# Reading a nanobody interface, one replacement at a time

Our starting design is a 117-residue nanobody, set against a helical face of a DUF4298 domain-containing protein from Moraxella.

Target: MQERINEIQELYRQWLKLNENSERILDELCQRQKIIKKLLAFYESDYRKFYDAIDGGASVDLTTKGEYSIMSEDALWNVFVEERELYEELEKLISPD

Starting nanobody: DVQLVESGGGVVQPGGSLRLSCVASGYTSDILGVGWYRQAPGKEREKVAHIFRNGFTAYADSAKGRFTISRDESKNTVYLQMNSLRPEDTAAYYCRALSLTRYKTYWGQGTLVTVSS

Here is the predicted structure of the unmutated complex.
Amino acid sequence: MQERINEIQELYRQWLKLNENSERILDELCQRQKIIKKLLAFYESDYRKFYDAIDGGASVDLTTKGEYSIMSEDALWNVFVEERELYEELEKLISPD
Amino acid sequence: DVQLVESGGGVVQPGGSLRLSCVASGYTSDILGVGWYRQAPGKEREKVAHIFRNGFTAYADSAKGRFTISRDESKNTVYLQMNSLRPEDTAAYYCRALSLTRYKTYWGQGTLVTVSS
């Protein structure tokens, strides 16, 4: 009896620790959606014309802090792919077969 | 949901050409973009080219100057024209569609391309 209670008490303690992060997880998901909407809006409005201007020799500083430039050929595609892949994994967790 | 079916694969000699087709059906108005990927035996799947709904295209370095991605909206079809084929282009080729509103991607079943003498 005591060993089983101790085991369950530890699982409960672990859950309490994880549960403290619930608001942070939700806030991060909301922030991701806000960022993605802005990136999609940029893709629909300015991306193609800015890309064409840069490819044609426009003077733009594309230096980064180590990540790929957003103006690279693949950056927006990869963002949209990886965001969809994240939500596919989240859906599997919430709606297991 | 979107379903994708690839076709146009086959066996061709080095220097030859093939045109792959990716036909989409279902909720096709929700497609943000389509990419062509390939996977050679023993290698990881890699993107070859993509086309966004607004017509923007991009190519992997290995494909530039040889491959052309295009779209026929009336047929819900994306093409990959592959010219100057090399043995290194031998792979299974897959199309991938990005959903705009469903936060999903969809894969076709693949079509095999073999470049050999």

We number each chain sequentially, without an antibody numbering scheme. All structures and binding effects here are computed and would need experimental confirmation.

The binder's Leu32 in CDR1 and Phe52 in CDR2 lie against the target's Tyr43 and Phe80, while framework residues Tyr37 and Lys47 meet target Trp77. CDR3 runs along the helix bearing target Arg84, Glu85 and Glu88.

## 1. R53M

On a quick pass, R53M seems neutral for predicted binding. In CDR2, Arg53 hydrogen-bonds through its backbone to target Tyr43, whereas methionine only grazes that residue. The arginine appears dispensable, but we keep the starting design.

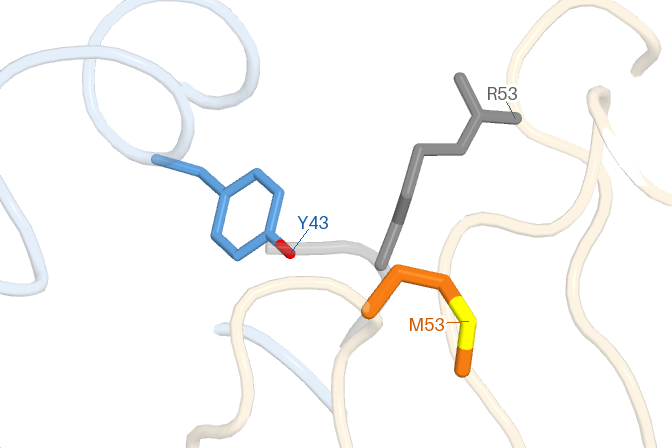
R53M beside target Tyr43, with the old side chain gray, the new one orange and target residues blue. Here and below, any dashes link polar atoms that lie close in one sampled model; the text counts only contacts that most of the models share.

## 2. R53K and L98A

Under R53K and L98A, predicted affinity moves downward. The variant cannot be placed reliably, so its contacts are unknown. Lysine keeps the charge at 53, but alanine removes most of a CDR3 leucine resting on target Trp77 and Val81. I suspect the lost hydrophobic bulk, though the pair cannot establish that.

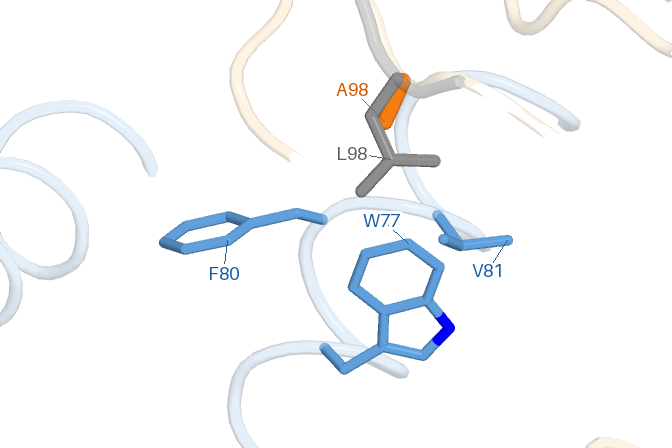
L98A with target Trp77, Phe80 and Val81.

## 3. Y103R

Y103R gives us a better predicted binder. Tyr103 in CDR3 leans on target Tyr87. Arginine keeps that contact and adds a hydrogen bond to target Gln33, plausibly helped by its long reach and polar tip. This becomes the best design so far.

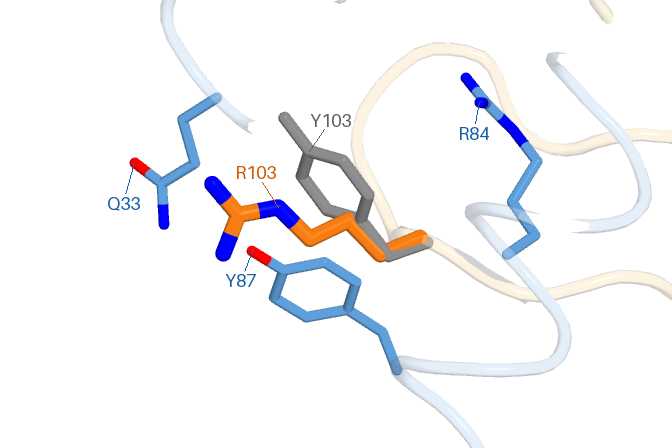
Y103R with target Gln33, Arg84 and Tyr87.

## 4. L98F

For the L98F variant, predicted binding deteriorates sharply. Leucine's contacts with target Trp77 and Val81 give way to an uncertain binding arrangement. Phenylalanine is also hydrophobic, so the trouble may be fitting a broad, rigid ring here. Leu98 stays.

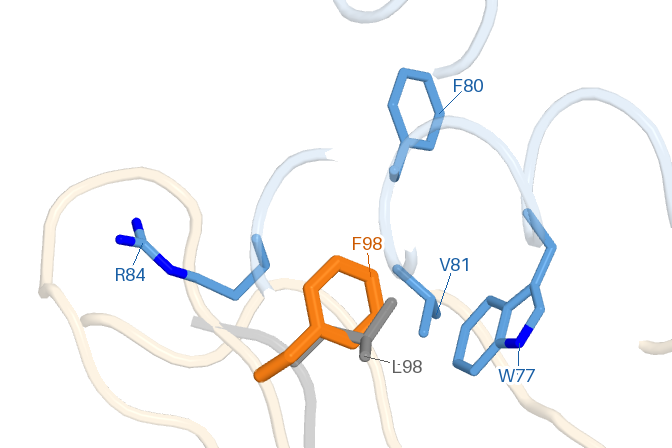
L98F with target Trp77, Phe80, Val81 and Arg84.

## 5. K104G

At first look, K104G seems to hurt predicted binding badly. Lys104 lies against target Glu88, and with glycine the complex has no dependable placement. Removing a positive side chain beside an acid could matter, as could making CDR3 more flexible.

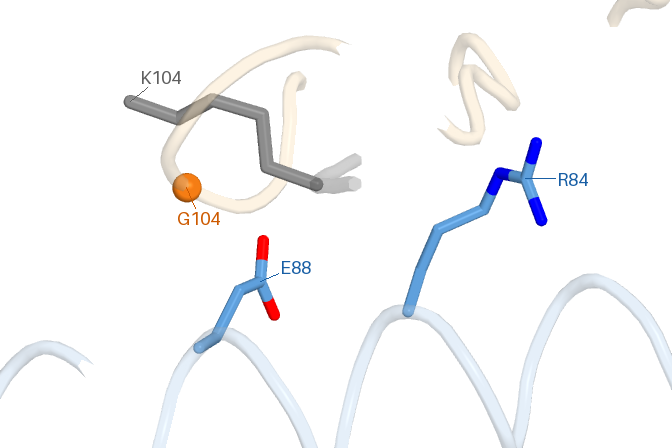
K104G, laid onto the earlier design's pose, with target Arg84 and Glu88.

## 6. Y59D

Under Y59D, predicted affinity hardly moves. Tyr59 in CDR2 only brushes target Glu73, and aspartate puts a negative charge near that acid. We might expect repulsion, but the contacts do not explain why it is tolerated. We keep tyrosine.

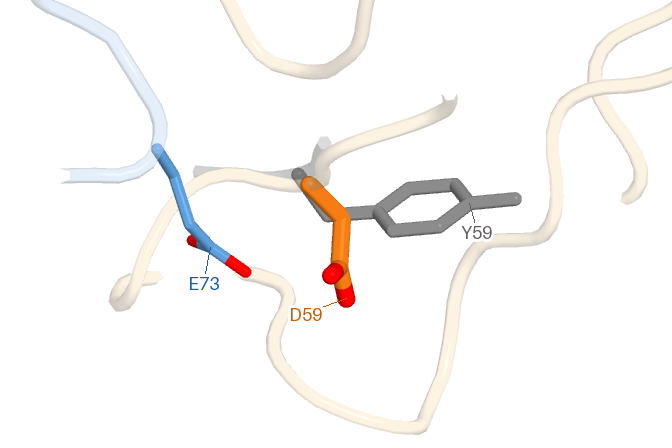
Y59D with target Glu73.

## 7. F52W

F52W makes a much worse predicted binder. Phe52 nestles among target Tyr43, Leu76, Trp77 and Phe80, while the tryptophan variant finds no convincing position. I infer that this hydrophobic hollow has little room for a larger ring.

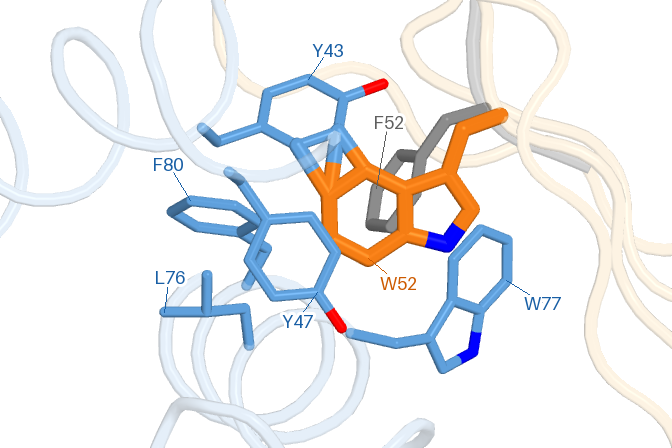
F52W with target Tyr43, Tyr47, Leu76, Trp77 and Phe80.

## 8. A58G

For the A58G variant, predicted binding improves. Ala58 in CDR2 presses on target Glu73, while glycine only skims Glu73 and Asp74. Look at the neighbors, though. Binder His50 now hydrogen-bonds to the backbone of Glu73, and the backbone of binder Tyr59 bonds to Glu73 too.

Around target Tyr43, binder Leu32 and Arg53 lose contacts and Asn54 rearranges its hydrogen bonding. Removing a methyl group may let CDR2 settle more favorably against the target's loop. We adopt Gly58.

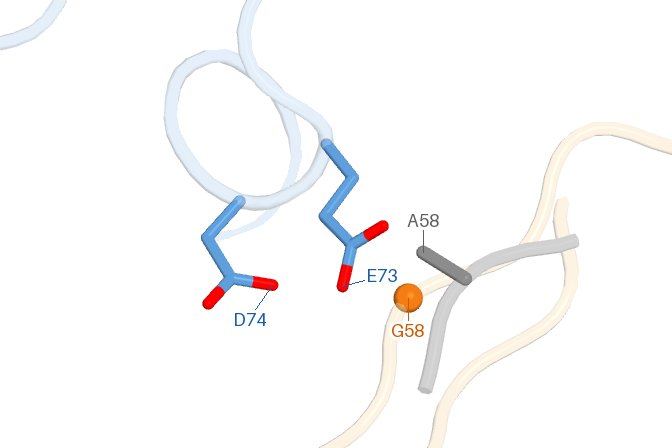
A58G with target Glu73 and Asp74.

## 9. R103W and K104H

On a quick pass, R103W with K104H seems to hurt predicted binding. Where Arg103 rests on target Tyr87, tryptophan also covers Ile36, Glu83 and Arg84. His104 largely lets go of target Glu88, although binder Thr105 gains a hydrogen bond to it. Broader contact is evidently not enough. Losing two positive charges may contribute, but we cannot separate the replacements.

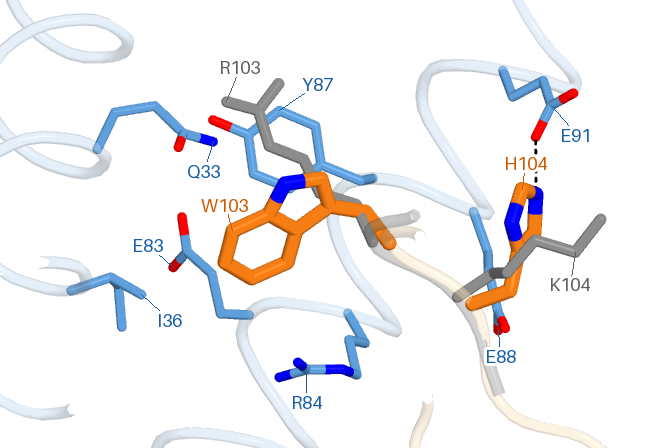
R103W and K104H with target residues including Ile36, Glu83, Arg84, Tyr87 and Glu88.

## 10. G33A

Under G33A, predicted affinity falls steeply. The binder's Gly33 in CDR1 scarcely reaches target Trp77, and alanine brings a methyl group against it. That added contact may really be crowding, or the backbone may need a shape that favors glycine.

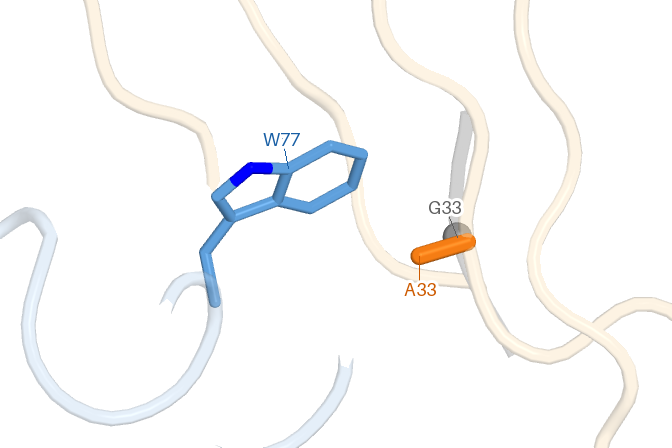
G33A with target Trp77.

## 11. F52M and N54G

F52M with N54G yields a better predicted binder. Methionine keeps phenylalanine's contacts with target Tyr43, Trp77 and Phe80. Gly54 gives up asparagine's interactions with Tyr43 but preserves the backbone hydrogen bond to target Arg48.

Nearby, binder Leu32 returns to Tyr43, and Tyr37 settles against Trp77. Binder Arg53 trades a salt bridge with target Glu44 for its earlier backbone bond to Tyr43. A pliable side chain and a smaller neighbor may ease the fit, though neither earns the credit alone. Both join the best design so far.

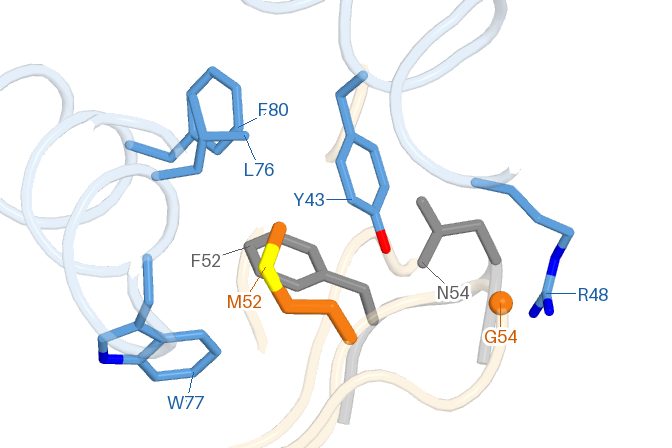
F52M and N54G with target Tyr43, Arg48, Leu76, Trp77 and Phe80.

## 12. R53D

For the R53D variant, predicted binding stays about the same. Aspartate lies against target Tyr43 and hydrogen-bonds to it, in place of arginine's backbone bond. Binder Gly54 also gains a bond to Tyr43, while CDR3 gains some contacts and loses others. Even reversing the charge is tolerated, suggesting that this side chain matters little. Arg53 remains.

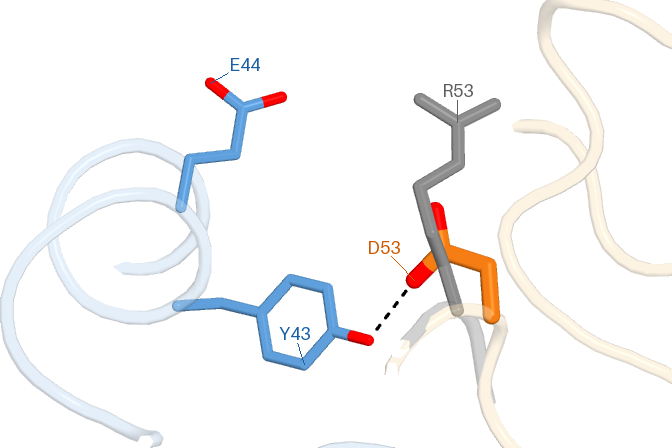
R53D with target Tyr43 and Glu44.

## 13. F56W

At first look, F56W seems very damaging to predicted binding. Phe56 in CDR2 touches target Tyr43, Tyr47, Arg48 and Tyr51. Tryptophan retains only Tyr47 and Arg48, so the larger ring may sit less comfortably in this aromatic patch.

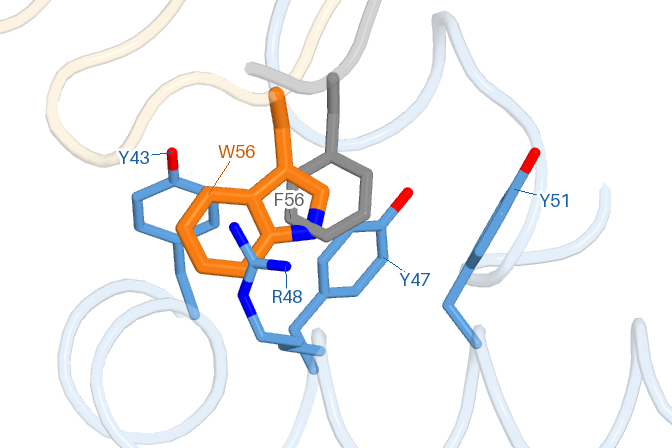
F56W with target Tyr43, Tyr47, Arg48 and Tyr51.

## 14. R53M and R103L

Under R53M and R103L, predicted affinity is essentially unchanged. Met53 keeps the backbone bond to target Tyr43, and Leu103 keeps the contact with target Tyr87, though binder Tyr37 loses its hydrogen bond to Trp77. In this setting, a positive charge at 103 appears optional. We adopt neither replacement.

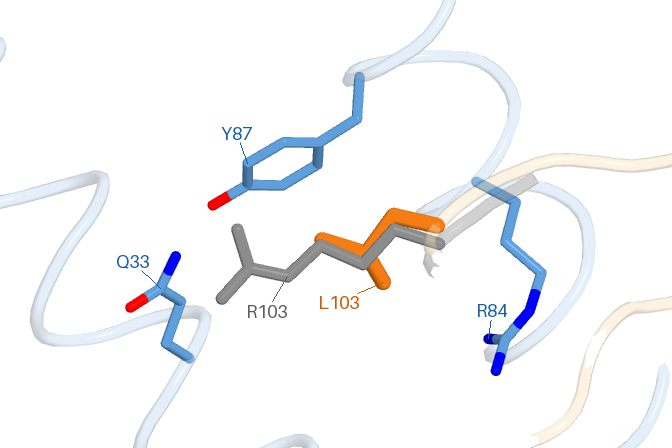
R103L with target Gln33, Arg84 and Tyr87.

## 15. G54D and F56W

G54D with F56W gives a worse predicted binder. Asp54 trades glycine's backbone bond to target Arg48 for contact and a hydrogen bond with Tyr43. Trp56 meets target Tyr47, Tyr51 and Glu73, leaving Tyr43 and Arg48. Binder Arg53 switches from Tyr43 to a salt bridge with Glu44, and Thr105 loses a bond to Glu88. The decline is milder than with F56W alone, so aspartate may partly compensate.

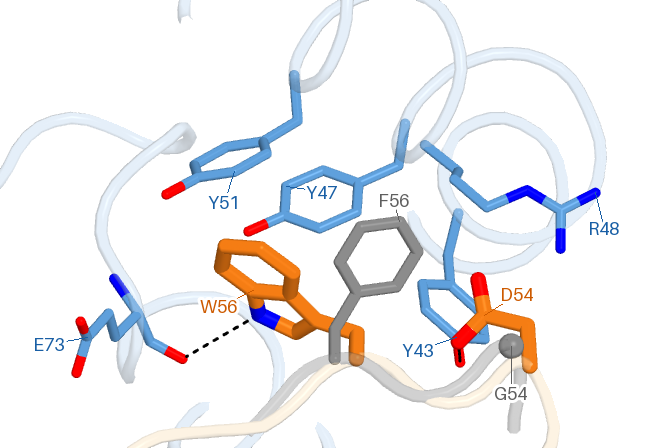
G54D and F56W with target Tyr43, Tyr47, Arg48, Tyr51 and Glu73.

## 16. R96V

For the R96V variant, predicted binding deteriorates. Arg96, at the base of CDR3, forms a salt bridge with target Glu85. Valine is short and uncharged and makes no lasting contact with the target, so the lost charge pair is the likely explanation.

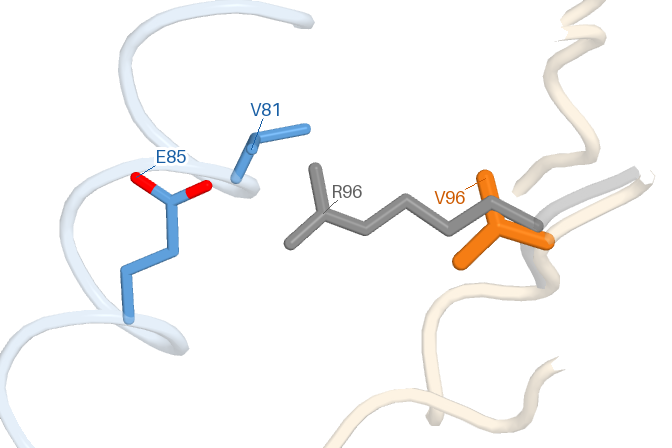
R96V with target Val81 and Glu85.

## 17. V34I and F56W

On a quick pass, V34I with F56W seems to hurt predicted binding severely. Position 34 in CDR1 only grazes target Trp77 with either side chain, and this time Trp56 keeps all of phenylalanine's partners. The contacts do not explain the loss. Still, every variant carrying Trp56 fares poorly, which points toward that ring and leaves isoleucine's effect unclear.

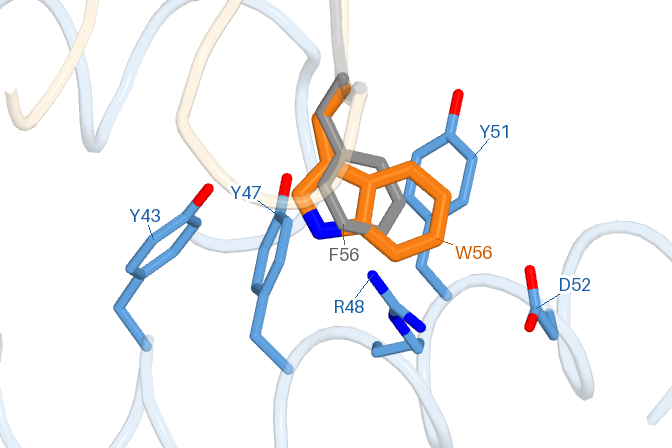
F56W with target Tyr43, Tyr47, Arg48, Tyr51 and Asp52.

## 18. H50Y and G58A

Under H50Y and G58A, predicted affinity drops a long way. Tyr50 in CDR2 keeps histidine's bond to the target's Glu73 backbone and its contact with Trp77, but leaves Asp74. Ala58 presses on Glu73 again.

Binder Lys47 gains a bond to target Asn78, yet Tyr59 loses its bond to Glu73, and Phe56 leaves Tyr43 and Arg48. The added bulk may displace CDR2. That fits the earlier preference for Gly58, although tyrosine's share is unknown.

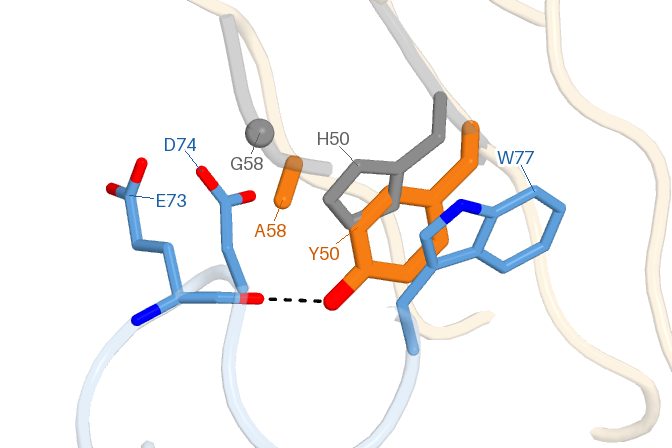
H50Y and G58A with target Glu73, Asp74 and Trp77.

## 19. S99T and L100R

S99T with L100R produces a better predicted binder. In CDR3, Thr99 keeps serine's backbone bond to target Arg84. Arg100 retains leucine's contact with target Leu40 and adds a salt bridge to Glu44, a natural use of a hydrocarbon stem with a charged tip.

A backbone bond to Arg84 passes from binder position 100 to Arg102, while Leu98 leaves Val81 and Thr105 loses a bond to Glu88. The salt bridge is a plausible source of the gain, but the replacements arrive together. We keep both.

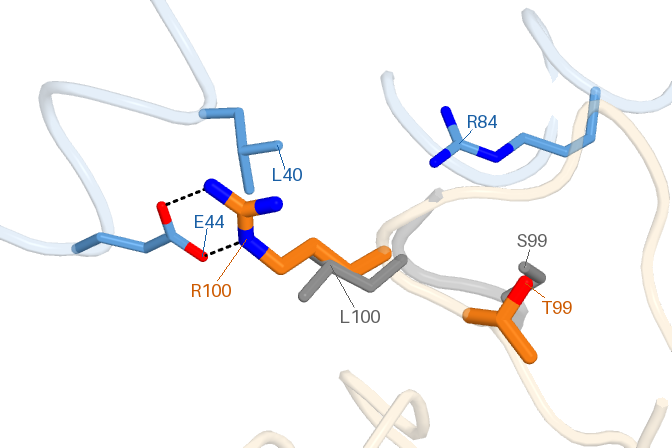
S99T and L100R with target Leu40, Glu44 and Arg84.

## What this target asks of a binder

The best design overall carries F52M, N54G, A58G, S99T, L100R and Y103R. It is predicted to bind far better than the starting design, with moderate confidence in the modelled interface.

Final nanobody: DVQLVESGGGVVQPGGSLRLSCVASGYTSDILGVGWYRQAPGKEREKVAHIMRGGFTGYADSAKGRFTISRDESKNTVYLQMNSLRPEDTAAYYCRALTRTRRKTYWGQGTLVTVSS

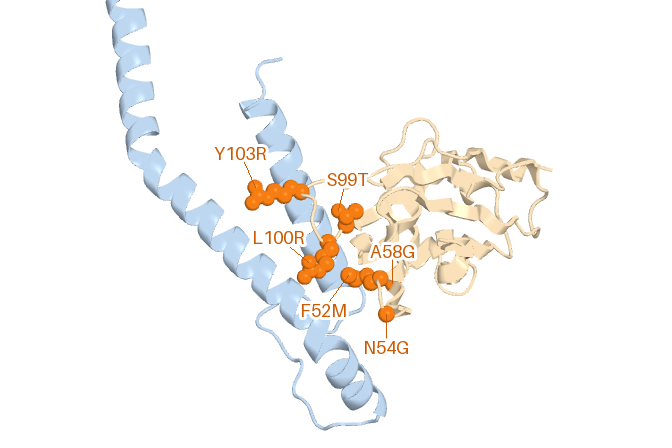
The final complex, with the target pale blue, the binder pale orange and side chains that differ from the start as orange spheres.

The predictions favor closely fitted hydrophobic side chains on the target's aromatic face. The binder's Leu32, Met52 and Leu98 cover the region around Tyr43, Trp77 and Phe80, while Phe56 reaches Tyr47 and Tyr51. Glycine is favored at binder positions 33 and 58, and at 54 in company with Met52.

Around this core, they favor positive residues facing target acids: binder Arg96 at Glu85, Arg100 at Glu44 and Lys104 at Glu88. Binder Lys47 also pairs with Asp74 and Tyr37 bonds to Trp77, though neither is varied here. His50 and the Tyr59 backbone hold target Glu73, and the CDR3 backbone holds Arg84. Position 53 is permissive, and 103 fares better with arginine than tyrosine but appears to accept leucine.

Above all, the predictions argue against tryptophan at binder positions 52 and 56, phenylalanine at 98, alanine at 33, and stripping the long, positive side chains from 96 or 104.